# Shaping an antibody to fit a sulfur carrier protein

An arginine on a loop of the target takes hydrogen bonds from both chains of the starting antibody. The target is the molybdopterin synthase sulfur carrier subunit from Ectothiorhodospiraceae, and the binder is an Fv, a pair of heavy and light variable domains. All structures and binding outcomes here are computed, not measured.

The target sequence: MELELHGVLSEAAGRERMELGVAPGERVADVLERLGAEVPELVPHLARVACAVGDTLVPRATVLEGNERLALLPPVSGG

The starting design: VH: EVQLVQSGAEVKKPGSSVKVSCKASGYNFTNYDISWVRQAPGQGLEWMGEILNLYDFAYYAQKFQGRVTITADESTSTAYMELSSLRSEDTAVYYCARVQLKNDESDYWGQGTLVTVSS VL: NFMLTQPHSVSESPGKTVTISCTRSSGSVNKYSWQWYQQRPGSAPTTVIYRYDKRPSGVPDRFSGSIDSSSNSASLTISGLKTEDEADYYCQSEDWALGIWVFGGGTKLTVL

Here is the predicted structure of the unmutated complex.
């Protein structure tokens, strides 16, 4: 699954995109938990991001198939 | 100065709905989220949900999923919390609060809105 | 989900130090943000500590926050205790993966 990091998230992670292995039935919340474990610099931001699958904002309880494009949007655009 | 001013106290019957407003001033409304927290008489604080104002998107506590709707009107810098299917257990003071986004910033809380649900 | 457990009440004399604990039932204490709120009777809560150990502008430096991984808990410490510190204190943490808050049950601080 491709993950897009926008704004301050890309600055904190040092990259705009990354790949994560996501099994069918995992939630967006499970992806965020794993992301925070793999990239600790993101943790201060993750509580407040908006999550989009494709171009649609979704709740973090949303179940994934594992082939989606997930975008993380910061709560404040660049300042 | 930053202020959050809530609508006045309400008395409601069981089964009805209530919509509490929270008007923000003194800052750029879309740059900060608004959380809603309630407190039943003599009880602790209970988080209900929050709205991400930049994206007009709300998260909810599981307990309230399906009964609560949190919205905002950017043009009036006002957030709303609507709670439906009211029960006597919903009697509480309802607070809005500006979510802290950066170090050194203070949170700001509304004055609270008492909602009394009685038959 | 997780729970936050606080003592129901604590008391201490003016000038002394008090520590209020907040134990997280699941998930490591050091993975999550922690806040502490003060609430005086008849008033809205106010933040005294955010992000573990940081004070908002205007909060005295005698308020401090800490975490302890061995007990999976956060603590609010108030030194040089004053009668004006008598209030209810709530810890709060997040399940940041789900984007939700959880409050502790609150601790009544009495200054005798």
């Amino acid at each position: 699954m491709e993950l897009e990091l926008h704004g301050v998230l890309s600055e904190a992670a040092g990259r705009e995109r990354m790949e994560l292995g996501v099994a069918p039935g995992e939630r967006v919340a499970d992806v965020l938990e794993r992301l925070g474990a793999e990239v600790p610099e993101l943790v201060p931001h993750l509580a407040r991001v908006a999550c989009a699958v494709g171009d649609t904002l979704v709740p973090r309880a949303t179940v994934l198939e594992g082939n989606e494009r997930l975008a993380l949007l910061p709560p404040v655009s660049g300042g | 100065e930053v202020q959050l001013v809530q609508s006045g106290a309400e008395v409601k019957k069981p089964g009805s709905s209530v919509k509490v407003s929270c008007k923000a001033s003194g800052y750029n409304f879309t740059n900060y989220d608004i959380s809603w927290v309630r407190q039943a008489p003599g009880q602790g604080l209970e988080w209900m949900g929050e709205i991400l104002n930049l994206y007009d998107f709300a998260y909810y506590a599981q307990k309230f999923q399906g009964r609560v709707t949190i919205t905002a009107d950017e043009s009036t810098s006002t957030a709303y919390m609507e709670l439906s299917s009211l029960r006597s257990e919903d009697t509480a003071v309802y607070y809005c609060a500006r979510v802290q986004l950066k170090n050194d910033e203070s949170d700001y809380w509304g004055q609270g809105t008492l909602v009394t649900v009685s038959s | 989900n997780f729970m936050l457990t606080q003592p129901h009440s604590v008391s201490e004399s003016p000038g002394k130090t008090v520590t209020i604990s907040c134990t997280r039932s699941s998930g490591s204490v050091n993975k999550y943000s922690w806040q502490w709120y003060q609430q005086r009777p008849g008033s809205a809560p106010t933040t005294v500590i955010y992000r573990y150990d940081k004070r908002p502008s205007g909060v005295p430096d005698r308020f401090s926050g800490s975490i302890d991984s061995s007990s999976n808990s956060a603590s609010l410490t108030i030194s040089g205790l004053k009668t004006e510190d008598e209030a209810d204190y709530y810890c709060q943490s997040e399940d940041w993966a789900l984007g939700i808050w959880v409050f502790g049950g609150g601790t009544k601080l009495t200054v005798l």

Numbering runs sequentially along each chain, with no antibody scheme, and that arginine is target R60. Each round makes one replacement in the template, the best design so far.

1. What is the expected affinity change for V to Q at heavy position 99? None to speak of, so the template stays. The valine, in CDR-H3, only grazes target R48, and glutamine finds no lasting contact, so little seems to be at stake.

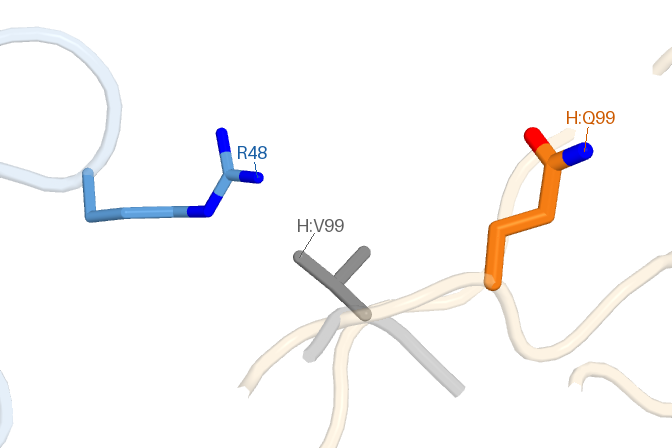
V to Q at heavy position 99 is shown with the old side chain in gray, the new one in orange and target R48 in blue. Only one of the repeated predictions is pictured each time, with dashes for its possible hydrogen bonds; the text goes by what most predictions agree on, which may be fewer bonds.

2. Suppose R to Y is introduced at light position 51: what happens to binding? Little change is predicted, and the template stands. Both side chains merely brush target P44 from CDR-L2. Elsewhere, light E94 meets target A47 and light D95 no longer sits near the similarly charged target E33, with no evident net benefit.

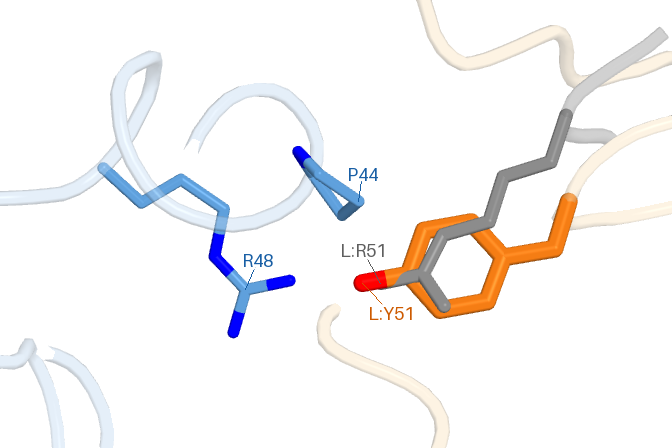
R to Y at light position 51 appears with target P44 and R48.

3. What is F to I at heavy position 57 likely to do to binding? Diminish it, the prediction says, so phenylalanine stays. Its ring, in CDR-H2, lies against target L57, V58 and P59. Isoleucine may cover that nonpolar stretch less well, but the variant cannot be placed reliably enough to tell.

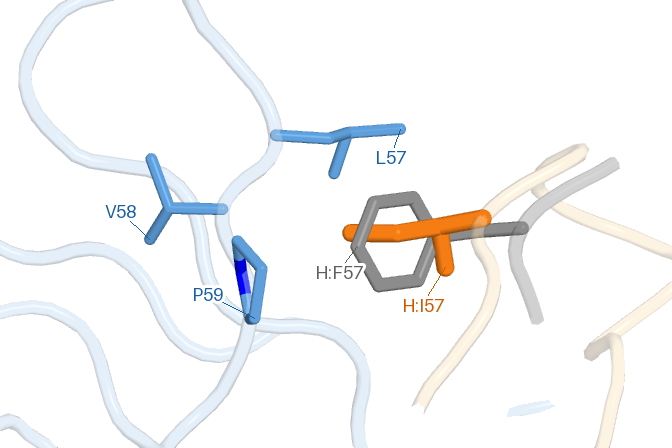
F to I at heavy position 57 appears with target L57, V58 and P59.

4. How is affinity expected to change with W to T at light position 101? It rises sharply, and this variant becomes the template. The CDR-L3 tryptophan has no stable hold on the target, while threonine lightly touches target R48. Heavy E50 now rests against R48, and heavy Y55 reaches target L57 and P75, although CDR-L3 gives up contacts with target A29 and L32. Removing bulk may let the heavy chain settle closer.

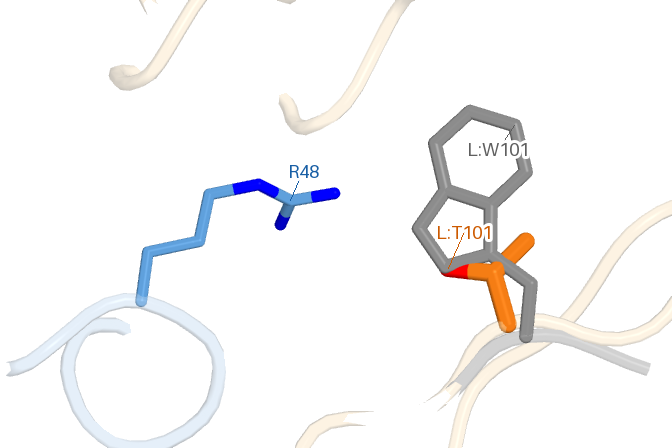
W to T at light position 101 appears with target R48.

5. Suppose heavy position 57 goes from F to V: how does binding respond? It is predicted to weaken greatly, and the replacement is dropped. Valine keeps target L57 but loses V58 and P59, probably for lack of reach. Heavy Y55 also leaves target L57, and light E94 loses a salt bridge to target R48.

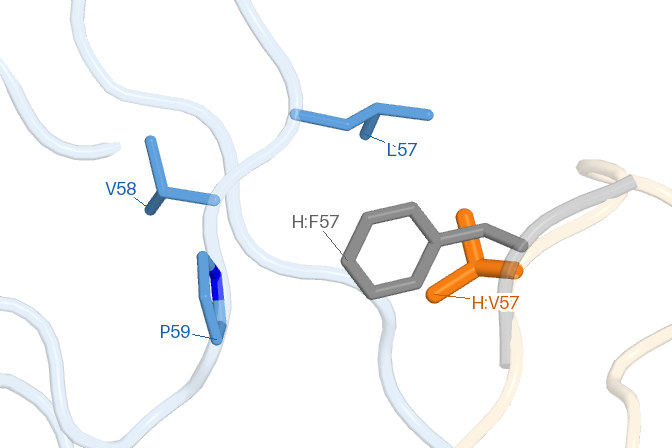
F to V at heavy position 57 appears with target L57, V58 and P59.

6. What is G to W at light position 99 likely to do? Cut predicted binding severely, so glycine stays. This CDR-L3 residue just skims target A47 and R60. The variant has no dependable pose, so crowding by the large ring is only a plausible explanation.

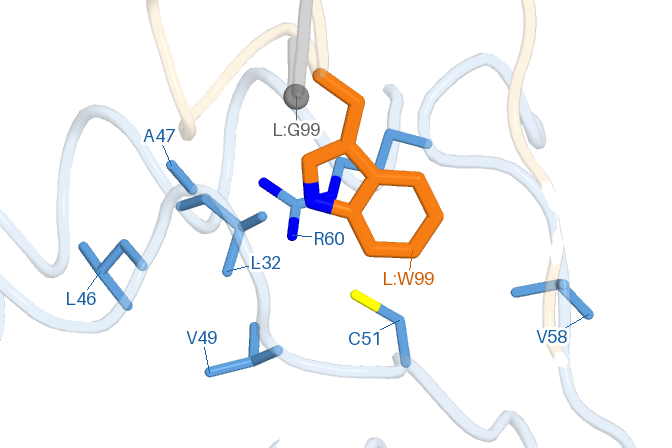
G to W at light position 99 is laid onto the earlier design's pose, among target residues including L46, A47 and R60.

7. What affinity change is expected from W to Y at light position 96? An increase, making this the new template. Tyrosine keeps the tryptophan's contacts with target G36, V43, L46 and A47 and its backbone hydrogen bond to R60, but lets go of E33. Heavy Y55 loses target P75, and heavy L101 loses target R48. The smaller ring may fit more comfortably, though the contacts alone do not explain the gain.

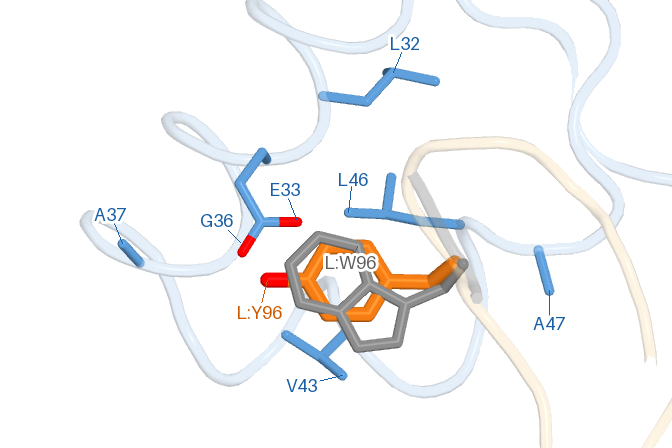
W to Y at light position 96 appears with target residues including E33, G36, V43, L46 and A47.

8. Suppose L to R is introduced at heavy position 52: what follows? Modelled binding falls steeply, and leucine is kept. Leucine sits against target A50, whereas arginine leans on target R48 and hydrogen bonds to the backbone of A47 and R48. That brings its positive charge near target R48 and R60, and repulsion probably outweighs the new bonds. Heavy Y59 also loses its hydrogen bond to R60.

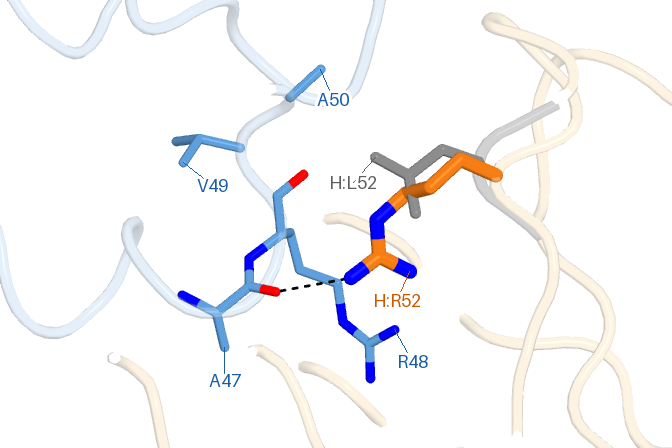
L to R at heavy position 52 appears with target A47, R48, V49 and A50.

9. What is F to T at heavy position 57 likely to do to binding? A large drop is predicted, so the template holds. Where the ring spans target L57, V58 and P59, threonine hardly reaches L57. It seems too small and polar for this patch, and a new contact between heavy L101 and target V76 does not compensate.

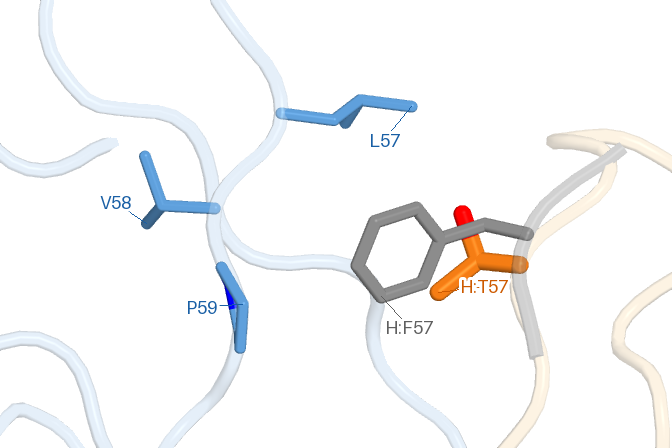
F to T at heavy position 57 appears with target L57, V58 and P59.

10. What is the expected affinity change for Y to I at light position 96? A large decrease, so tyrosine stays. Isoleucine retains target L46 and the backbone bond to R60 but loses G36, V43 and A47. Neighbouring light A97 also loses its backbone bond to R60. A branched side chain apparently cannot stand in for a broad ring here.

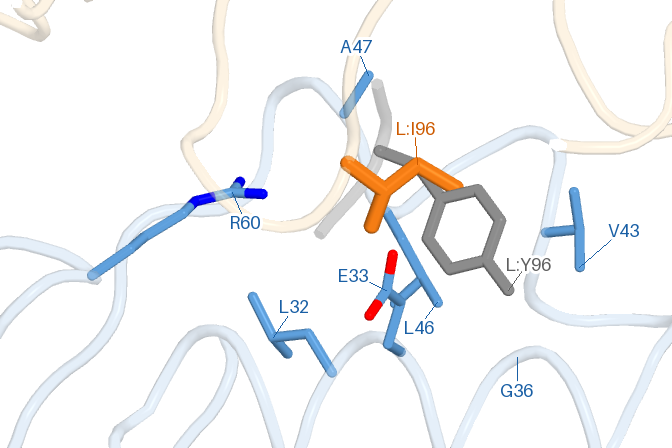
Y to I at light position 96 appears with target residues including G36, V43, L46, A47 and R60.

11. Suppose light position 29 changes from V to T: what happens to binding? It is predicted to improve, and the variant becomes the template. The CDR-L1 valine makes no consistent target contact, and threonine only grazes target V43. However, light N30 now lies against V43, heavy Y55 regains target P75, and light D95 is no longer near the like charge of target E33. The benefit may be indirect, through a small adjustment of the loops.

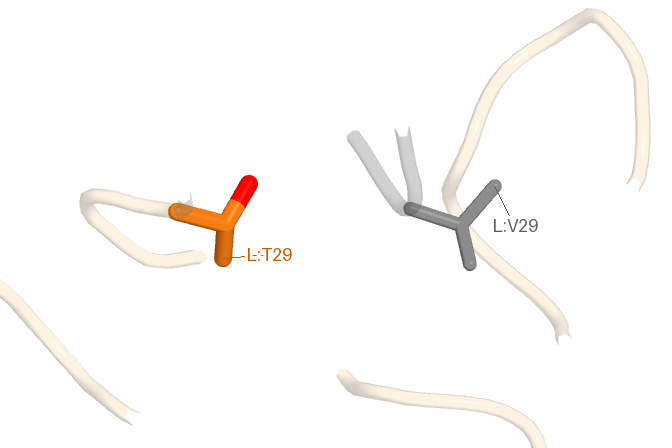
V to T at light position 29 is shown with the old binder laid onto the new pose and no target residue close enough to draw.

12. What is N to F at light position 30 likely to do? Next to nothing to predicted binding, so asparagine remains. Phenylalanine keeps target V43 and adds P44, while heavy D104 comes against target R48. Extra contact does not always make a better design.

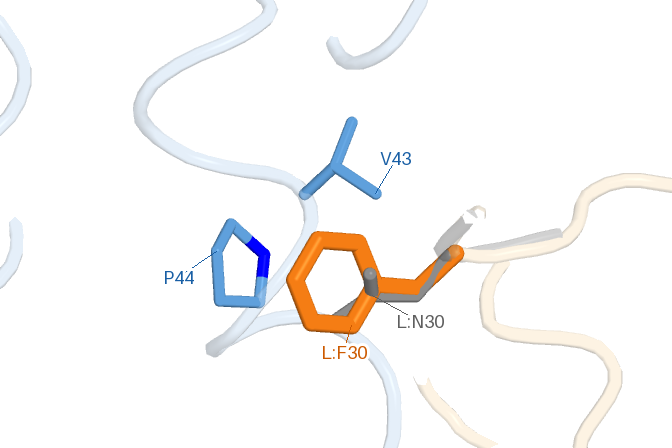
N to F at light position 30 appears with target V43 and P44.

13. How is affinity expected to change with Y to N at light position 96? It drops a long way, and tyrosine is retained. Asparagine keeps target L46, A47 and the backbone bond to R60, and adds hydrogen bonds to the backbone of V43 and A47. These seem a poor trade for the ring's packing against G36 and V43, perhaps because polar groups must shed water to form them.

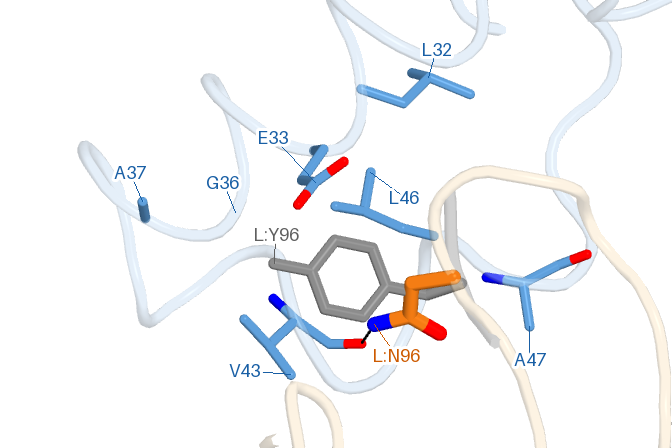
Y to N at light position 96 appears with target residues including G36, V43, L46 and A47.

14. Suppose G to D is introduced at light position 99: how does binding fare? Far worse in the prediction, so the template is unchanged. Glycine lies at the edge of target A47 and R60, and although aspartate could in principle pair with arginine, no trustworthy pose emerges. Since tryptophan also fares badly, the loop may need glycine's small size or backbone flexibility.

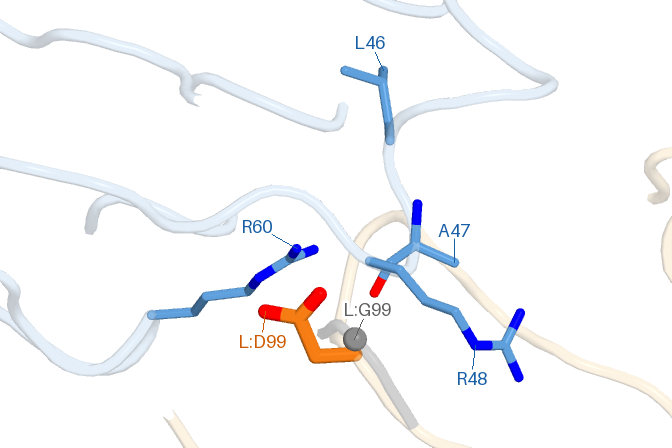
G to D at light position 99 is laid onto the earlier design's pose, with target L46, A47, R48 and R60.

15. What is D to W at heavy position 33 likely to do to binding? Weaken it greatly, by prediction, so aspartate stays. The CDR-H1 aspartate only brushes target R48 and P75. Tryptophan presses against P75, but the binder shifts, separating heavy E50, L54 and Y55 from target R48, V76 and P75, respectively. The added bulk probably disturbs the fit of CDR-H2.

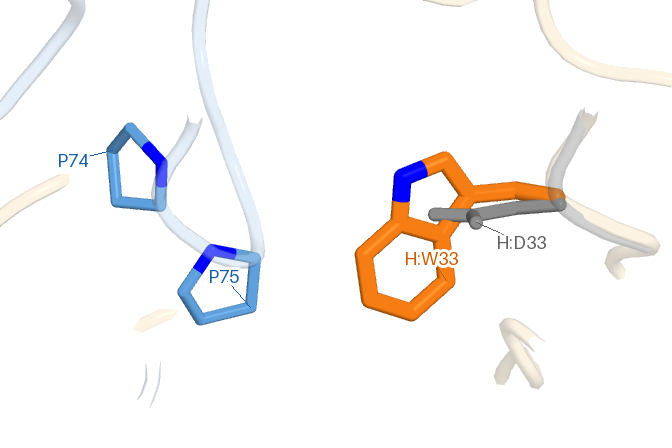
D to W at heavy position 33 appears with target P74 and P75, with the old binder laid onto the new pose.

The best design is the template from round 11, predicted to bind far better than the start and modelled with a confident interface. Its replacements are all in the light chain: W to T at position 101, W to Y at position 96 and V to T at position 29.

The final design: VH: EVQLVQSGAEVKKPGSSVKVSCKASGYNFTNYDISWVRQAPGQGLEWMGEILNLYDFAYYAQKFQGRVTITADESTSTAYMELSSLRSEDTAVYYCARVQLKNDESDYWGQGTLVTVSS VL: NFMLTQPHSVSESPGKTVTISCTRSSGSTNKYSWQWYQQRPGSAPTTVIYRYDKRPSGVPDRFSGSIDSSSNSASLTISGLKTEDEADYYCQSEDYALGITVFGGGTKLTVL

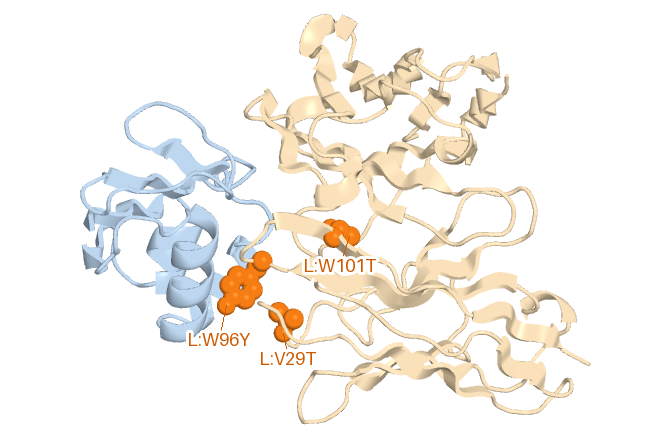
The whole final complex shows the target in pale blue, the binder in pale orange and the side chains that differ from the start as orange spheres.

Against this target, the predictions favor aromatic rings on the nonpolar patches. Phenylalanine at heavy 57 covers target L57 to P59, and tyrosine at light 96 covers target G36, V43, L46 and A47. Heavy L52, L54 and Y55 add packing around target A50 and L73 to V76, though the last two are not varied here.

The target's arginines take polar partners in the final model. R60 hydrogen bonds to heavy Y59 and the backbone of light Y96 and A97, while R48 forms salt bridges with heavy E50, heavy D104 and light E94. Around these contacts, the predictions prefer small residues: glycine at light 99 and threonine at light 101 and 29. They disfavor losing the ring at heavy 57 or light 96, placing positive charge at heavy 52, and adding bulk at heavy 33 or light 99.